A binder for this site on a pyridoxamine 5'-phosphate oxidase family protein from an Anaerolineae bacterium faces a mixed surface. Aromatic and aliphatic side chains lie among hydroxyl groups and charges of both signs, so nonpolar patches must be covered without leaving polar groups buried and unpaired.

Target sequence: MLDKLRDQALNTLAAGSTCTLSSSGPAGLQASVIPYRVADHKIYILIPTTSDHLFNLETEPRVILTTPEWQLTGTAAMIEPPPSLLALFTSQETRWQQWVEITPQRIQLEPGPSQPRITVDFQ

Starting binder sequence: SLLEAAKEALEEVFEEFREEGLLEPRDEFHFRRAMREFEGMPDDPDEIDALVELLAESFSEPEIGEALRRRYRERRAEQ

Predicted complex (target, then binder):
Amino acid sequence: MLDKLRDQALNTLAAGSTCTLSSSGPAGLQASVIPYRVADHKIYILIPTTSDHLFNLETEPRVILTTPEWQLTGTAAMIEPPPSLLALFTSQETRWQQWVEITPQRIQLEPGPSQPRITVDFQ
Amino acid sequence: SLLEAAKEALEEVFEEFREEGLLEPRDEFHFRRAMREFEGMPDDPDEIDALVELLAESFSEPEIGEALRRRYRERRAEQ
């Protein structure tokens, strides 16, 4: 049951491709619209290499990803992209971007204005 | 090369601002990342110009970015 709900939540996220990243840390509160992909039960995001988000992430890995339809809390790690993920993008799309892997902790889905929020924990 | 011009411009600007105590820790973070990016870049003028502009907009004070643009423009012209 829980694994099925987690898969369903991640499938909902996989239907989109951009979200708002929020971080906090020594650069203060930061929020940016960024591209993402869902793979292997993780969220992969591209953050400009010049972004203050990356300064925050050195010490404060907890982040929030949001769209109008869902909110995810998780922890971020800077990574080198695996070859299979890199193959999904052109070199132009990845130029001057830092790959960041998000491990989900909680996903909240907003199915509609008359429907209750659905909360899925991953911890 | 244009890549060396960009690196030298960034180093010189940061040395000047560092000596005056005008850099924040996030500026030094952006400097370190930028030097790493330049180490991996091909010598492509359009890409180097674009990264310099992105960097110039990333710093804590606009004066740092303007100094970078000016110094890079000077060194580019010498190429």
């Amino acid at each position: 049951m829980l694994d099925k709900l987690r898969d369903q939540a991640l499938n909902t996220l996989a239907a989109g491709s951009t979200c708002t990243l929020s971080s906090s840390g020594p650069a203060g509160l930061q929020a940016s619209v960024i591209p993402y992909r869902v793979a292997d039960h993780k969220i992969y995001i591209l953050i400009p290499t010049t972004s203050d988000h990356l300064f925050n992430l050195e010490t404060e890995p907890r982040v929030i990803l949001t769209t109008p339809e869902w909110q995810l809390t998780g922890t971020a790690a800077m990574i080198e992209p695996p070859p299979s993920l890199l193959a999904l993008f052109t070199s132009q799309e990845t130029r001057w971007q830092q790959w960041v892997e998000i491990t989900p902790q909680r996903i909240q889905l907003e199915p509609g204005p008359s429907q209750p929020r659905i909360t899925v924990d991953f911890q | 090369s244009l890549l060396e011009a960009a690196k030298e411009a960034l180093e010189e600007v940061f040395e000047e601002f560092r000596e005056e105590g005008l850099l924040e820790p996030r500026d030094e973070f952006h400097f370190r990342r930028a030097m790493r990016e330049f180490e991996g870049m091909p010598d492509d003028p359009d890409e180097i110009d674009a990264l310099v502009e992105l960097l110039a907009e990333s710093f804590s004070e606009p004066e740092i970015g303007e100094a970078l643009r000016r110094r890079y423009r000077e060194r580019r012209a010498e190429q």

All structures and outcomes described here are computed, and none comes from a measurement. In the starting 79-residue minibinder, helix 2 lies along target Thr49, Asp52, Leu54 and Phe55, while helix 3 meets target Arg95 and Trp96. Each mutant is compared with the parent sequence, meaning the best design up to that point, and its mutations are dropped unless stated otherwise.

## Mutant 1: M41L/L51P

Binder Met41, in a loop, grazes target Trp96, and binder Leu51 in helix 3 rests against it. With M41L/L51P, predicted affinity is essentially unchanged. Both new residues contact Trp96, as do binder Ala34 and Phe38, and Leu41 reaches target Arg95. This added packing may offset lost hydrogen bonds to target Thr49.

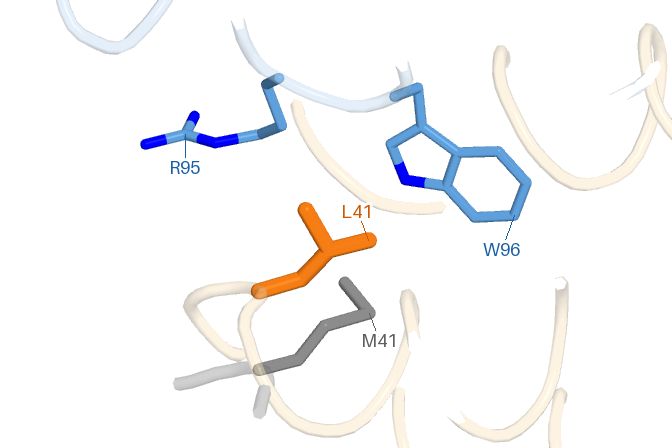
M41L beside target Arg95 and Trp96, with the old side chain gray, the new one orange and target residues blue. These views use one predicted model apiece and draw its polar contacts as dashes; the text goes by what most predictions agree on, which may be fewer bonds.

## Mutant 2: R26Y/A50F

In helix 2, binder Arg26 forms a salt bridge with target Asp52 and lies against Phe55, while binder Ala50 in helix 3 touches target Trp96. R26Y/A50F is predicted to bind far worse. No reliable complex emerges, so the lost charge and added bulk are only candidate causes.

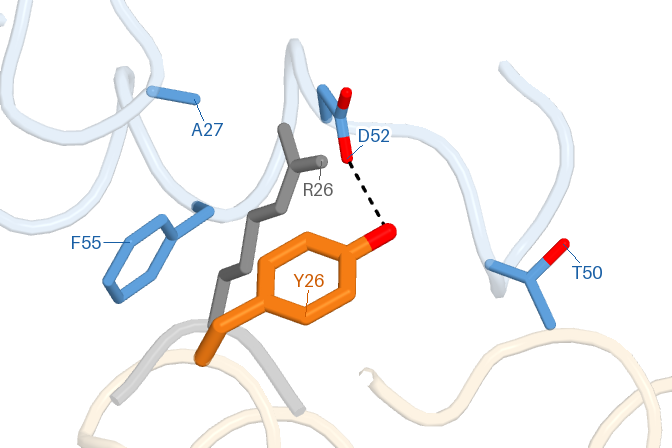
R26Y with target Ala27, Thr50, Asp52 and Phe55.

## Mutant 3: R26G/S58R

R26G/S58R removes the binder's partner for target Asp52 and replaces binder Ser58, which meets target Thr50 from helix 3. Predicted affinity falls sharply. Arg58 keeps the Thr50 contact, but Gly26 only brushes target Phe55. The missing salt bridge and glycine's flexibility may both contribute.

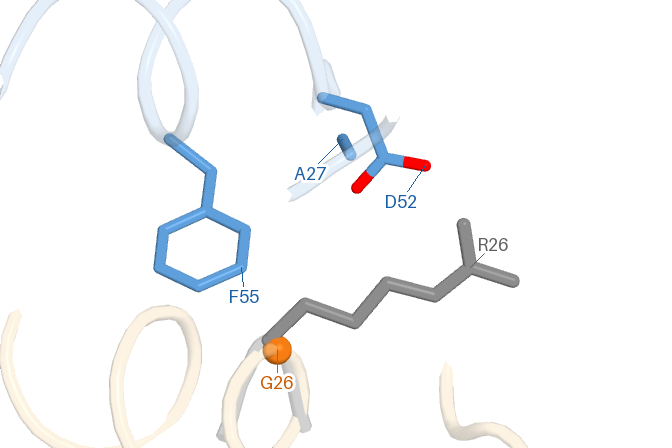
R26G with target Ala27, Asp52 and Phe55.

## Mutant 4: P42Q/L54T

The binder's loop residue Pro42 has no persistent target contact, whereas its Leu54, in helix 3, lies against target Trp96. P42Q/L54T is computed to be strongly unfavorable. Gln42 stays unengaged, and Thr54 touches target Thr50 instead of Trp96, perhaps leaving the indole ring less well covered.

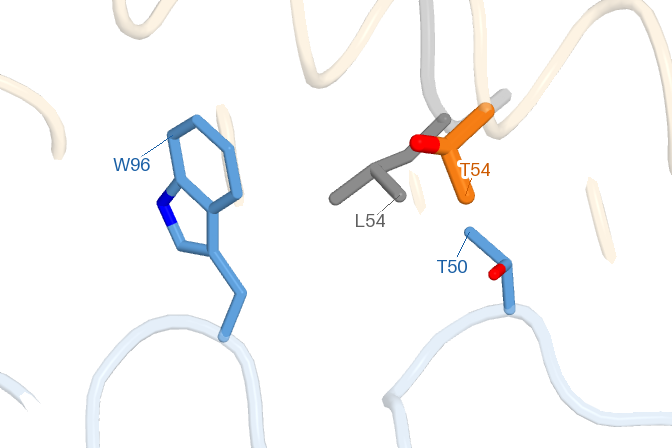
L54T with target Thr50 and Trp96.

## Mutant 5: P25S/R33T

In helix 2, binder Pro25 skims target Phe55, and binder Arg33 hydrogen-bonds to target Thr49 and Gln98 while touching target Leu54. P25S/R33T is predicted to diminish binding. Ser25 settles against Phe55, but Thr33 merely touches Thr49. A short, branched side chain may serve this helical position poorly.

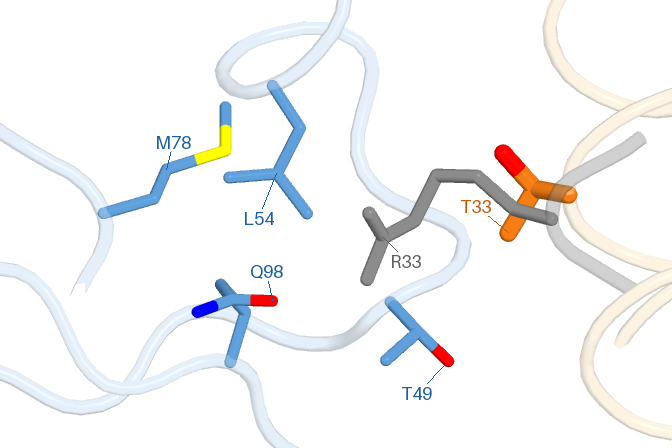
R33T with target Thr49, Leu54, Met78 and Gln98.

## Mutant 6: F29R/L51K

Binder Phe29 in helix 2 sits against target Leu54, Phe55 and Glu58, and binder Leu51 against target Trp96. F29R/L51K is predicted to bind much worse. The binder cannot be placed with confidence, plausibly because charges now face both nonpolar patches.

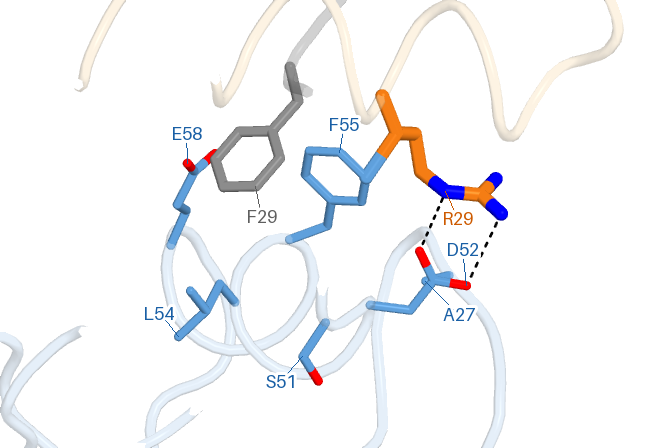
F29R with target Asp52, Leu54, Phe55 and Glu58.

## Mutant 7: F29S/L54S

F29S/L54S replaces binder Phe29, which covers target Leu54 and Phe55, and binder Leu54, which covers target Trp96. Predicted affinity falls steeply. The bound arrangement is uncertain, but serine is probably too small and polar to stand in for these side chains.

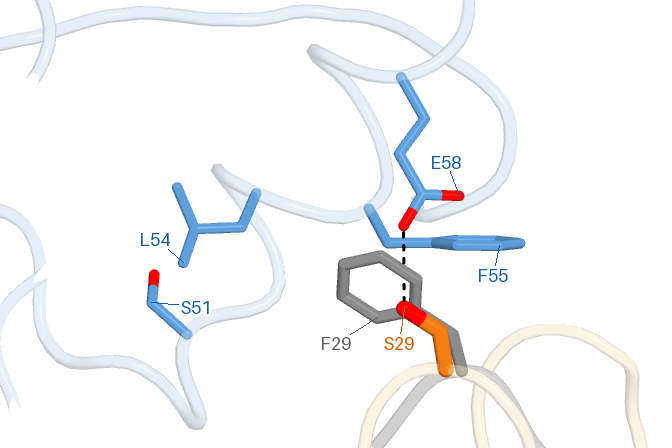
F29S with target Ser51, Leu54, Phe55 and Glu58.

## Mutant 8: R33M/E37L

Binder Arg33 and Glu37, a turn apart in helix 2, both hydrogen-bond to target Thr49. R33M/E37L is predicted to boost binding and becomes the parent sequence. Met33 and Leu37 both rest on Thr49, and Leu37 also reaches target Trp96. Nonpolar packing apparently outweighs the lost hydrogen bonds, which compete with water, although neither mutation can be credited alone.

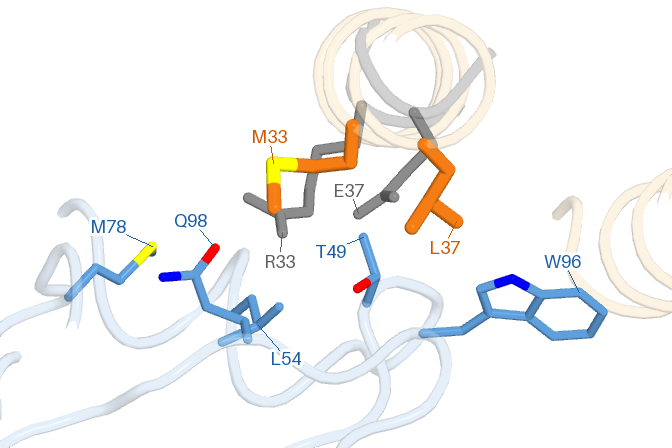
R33M/E37L with target Thr49, Leu54, Trp96 and Gln98.

## Mutant 9: A50E/L51A

Binder Ala50 and Leu51 both contact target Trp96. A50E/L51A is computed to be highly unfavorable. Both positions still touch Trp96, and Glu50 hydrogen-bonds to it and pairs with target Arg95. However, binder Glu47 loses its salt bridge to Arg95, and binder Met33 and Leu37 leave target Thr49, suggesting that the new contacts displace useful ones.

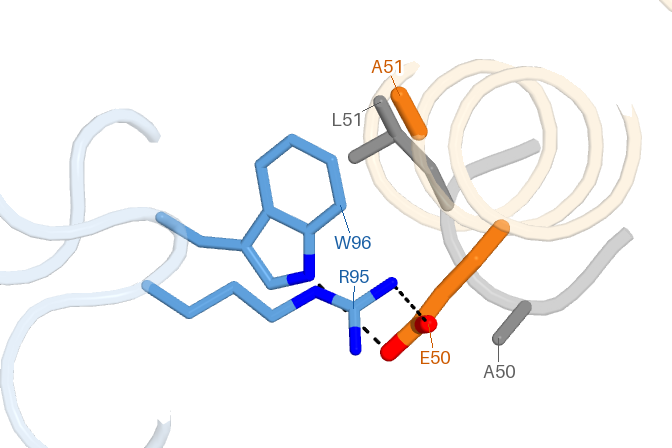
A50E/L51A with target Arg95 and Trp96.

## Mutant 10: F29H/E47D

Binder Phe29 meets target Leu54, Phe55 and Glu58, while binder Glu47 in helix 3 pairs with target Arg95. F29H/E47D is predicted to diminish binding greatly. Asp47 keeps the salt bridge and His29 hydrogen-bonds to Glu58. The cost may lie at target Asp52, which loses packing from binder Arg26 and a hydrogen bond from binder His30.

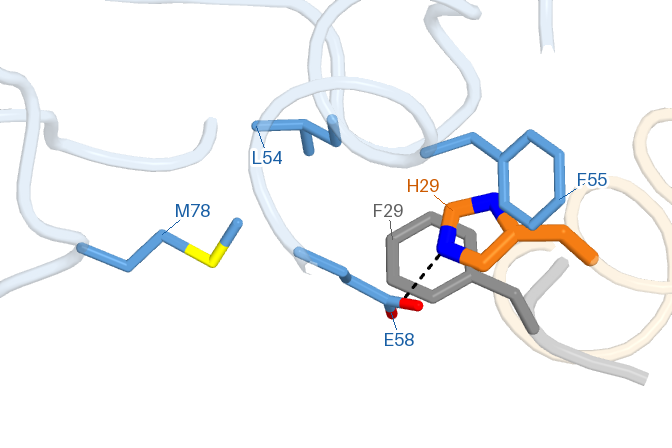
F29H with target Leu54, Phe55, Glu58 and Met78.

## Mutant 11: L37Q/P42G

Binder Leu37 spans target Thr49 and Trp96, while binder Pro42 makes no lasting contact. With L37Q/P42G, predicted affinity falls markedly. Gln37 retains only Trp96, and binder Met33 also leaves Thr49. A polar amide may pack less well here, or Gly42, still out of contact, may loosen the loop.

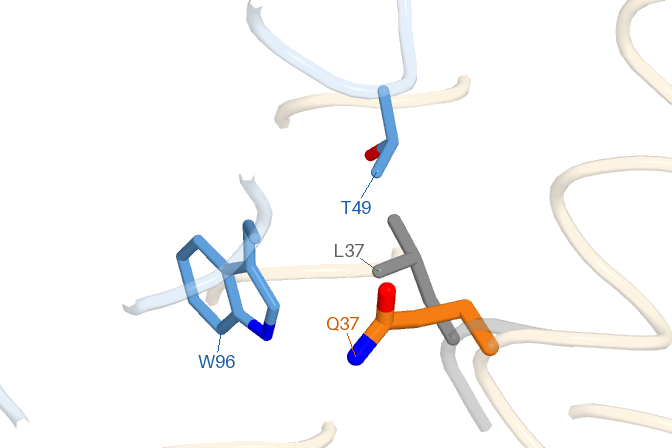
L37Q with target Thr49 and Trp96.

## Mutant 12: P25R/L55A

Binder Pro25 lightly touches target Phe55, and binder Leu55 in helix 3 grazes target Thr50. P25R/L55A is predicted to bind far worse. Arg25 lies against Phe55, Ala55 disengages, and binder Arg26 loses packing on target Asp52. These modest changes do not readily explain so large an effect.

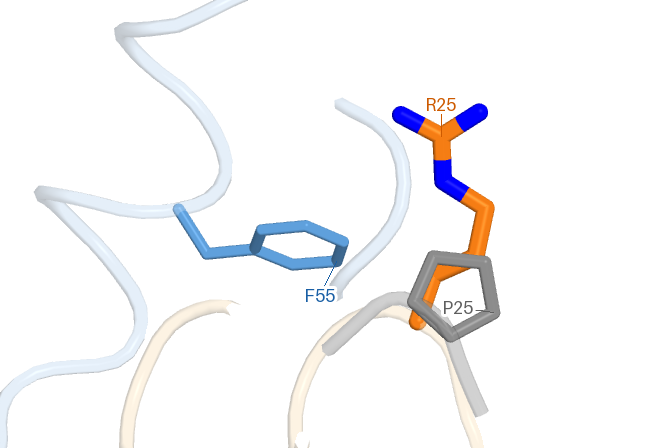
P25R with target Phe55.

## Mutant 13: M33F/L55M

Binder Met33 rests on target Thr49, and binder Leu55 just reaches target Thr50. M33F/L55M is computed to be very unfavorable. No dependable binding geometry results. A rigid ring may not fit where flexible methionine does.

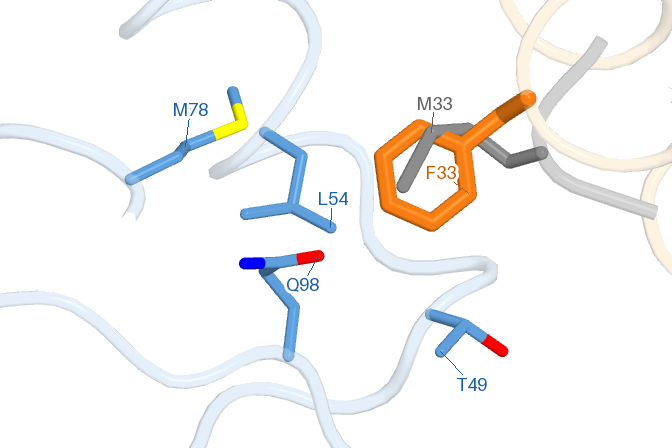
M33F with target Thr49, Leu54, Met78 and Gln98.

## Mutant 14: R36K/E57S

Binder Arg36 in helix 2 forms a salt bridge with target Glu80, while binder Glu57 in helix 3 has no stable target contact. With R36K/E57S, predicted affinity rises, and both mutations join the parent sequence. Lys36 keeps the salt bridge and adds a hydrogen bond to target Gln98. That bond may explain the gain, though Ser57, still unengaged, could act indirectly.

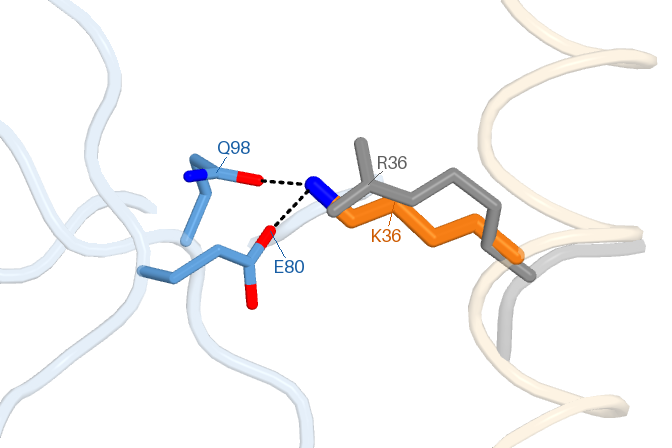
R36K with target Glu80 and Gln98.

## Mutant 15: A50E/L55F

Binder Ala50 touches target Trp96, and binder Leu55 skims target Thr50. A50E/L55F is predicted to bind worse. Glu50 again bonds to target Arg95 and Trp96, and Phe55 of the binder lies on Thr50. Losses elsewhere may outweigh these gains: binder Leu37 leaves Trp96, and binder His30 trades its hydrogen bond with target Asp52 for one to the Thr50 backbone.

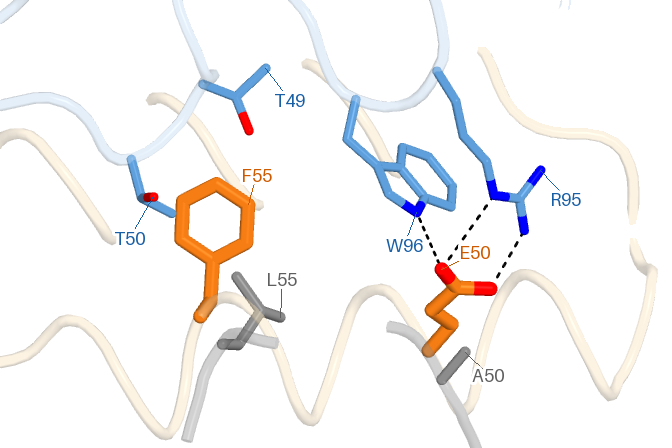
A50E/L55F with target Thr49, Thr50, Arg95 and Trp96.

## Mutant 16: M33Y/L51M

Binder Met33 and Leu51 contact target Thr49 and Trp96, respectively. M33Y/L51M is predicted to diminish binding severely. Tyr33 touches target Thr49, Leu54 and Gln98, hydrogen-bonding to the last. Met51 stays on Trp96, but binder Leu37 leaves it. As with M33F, the ring may disturb neighboring packing.

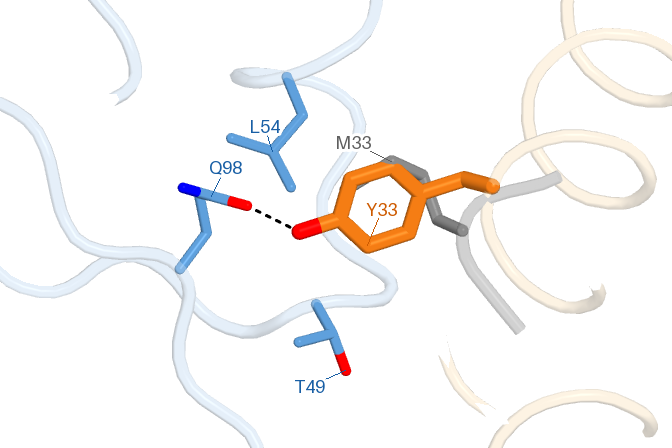
M33Y with target Thr49, Leu54 and Gln98.

## Mutant 17: E47D/L55F

Binder Glu47 pairs with target Arg95, and binder Leu55 brushes target Thr50. E47D/L55F is computed to be unfavorable. Asp47 keeps the pairing and touches target Trp96, while the new phenylalanine meets Thr50. Binder Met33 leaves target Thr49, and binder His30 again abandons target Asp52, suggesting that L55F shifts the interface.

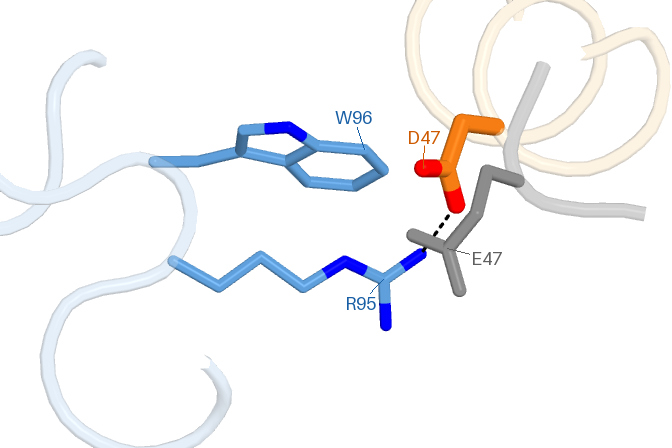
E47D with target Arg95 and Trp96.

## Mutant 18: F29H/H30L

In helix 2, binder Phe29 covers target Leu54, Phe55 and Glu58, and binder His30 hydrogen-bonds to target Asp52. With F29H/H30L, predicted affinity falls. His29 keeps the packing and hydrogen-bonds to Glu58 and the Phe55 backbone, while Leu30 touches target Thr50. These contacts apparently do not make up for a more polar ring and the lost Asp52 bond.

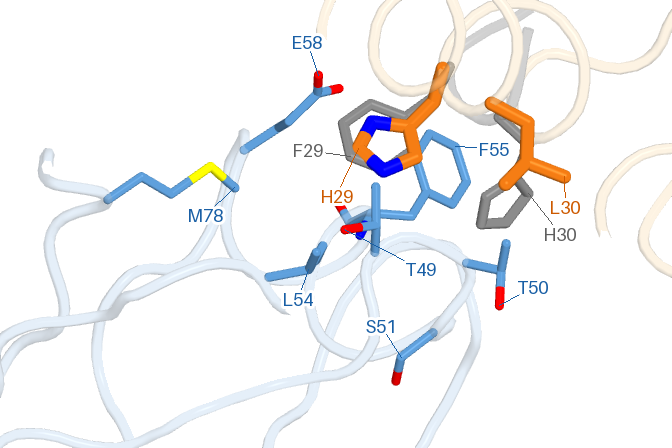
F29H/H30L with target Thr50, Leu54, Phe55 and Glu58.

## What the target wants from a binder

The best design overall is mutant 14, which carries R33M/R36K/E37L/E57S. It is predicted to bind better than the starting design, and its interface is modelled with confidence.

Final binder sequence: SLLEAAKEALEEVFEEFREEGLLEPRDEFHFRMAMKLFEGMPDDPDEIDALVELLASSFSEPEIGEALRRRYRERRAEQ

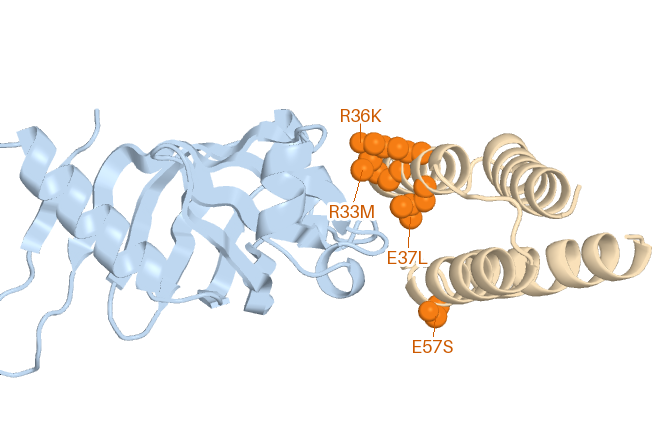
The final complex, with the target pale blue, the binder pale orange and side chains that differ from the start as orange spheres.

The predictions favor nonpolar cover for the target's hydrophobic patches. Binder Phe29 lies over target Leu54 and Phe55, while binder Leu37, Met41, Ala50, Leu51 and Leu54 surround target Trp96. Over target Thr49, the preferred side chains are nonpolar and nonaromatic, as with binder Met33 and Leu37.

Around this packing, the favored design supplies complementary polar partners: binder Arg26 and His30 for target Asp52, binder Arg32 for target Glu58, binder Lys36 for target Glu80 and Gln98, and binder Glu47 for target Arg95.

Because the mutations come in pairs, preferences at single positions remain inferences. On the binder, the predictions argue against removing Arg26, making position 29 or 54 polar, placing a ring at 33, enlarging Ala50 or replacing Leu55. They also disfavor new polar contacts that come at the expense of packing on target Thr49 and Trp96 or the hydrogen bond to target Asp52.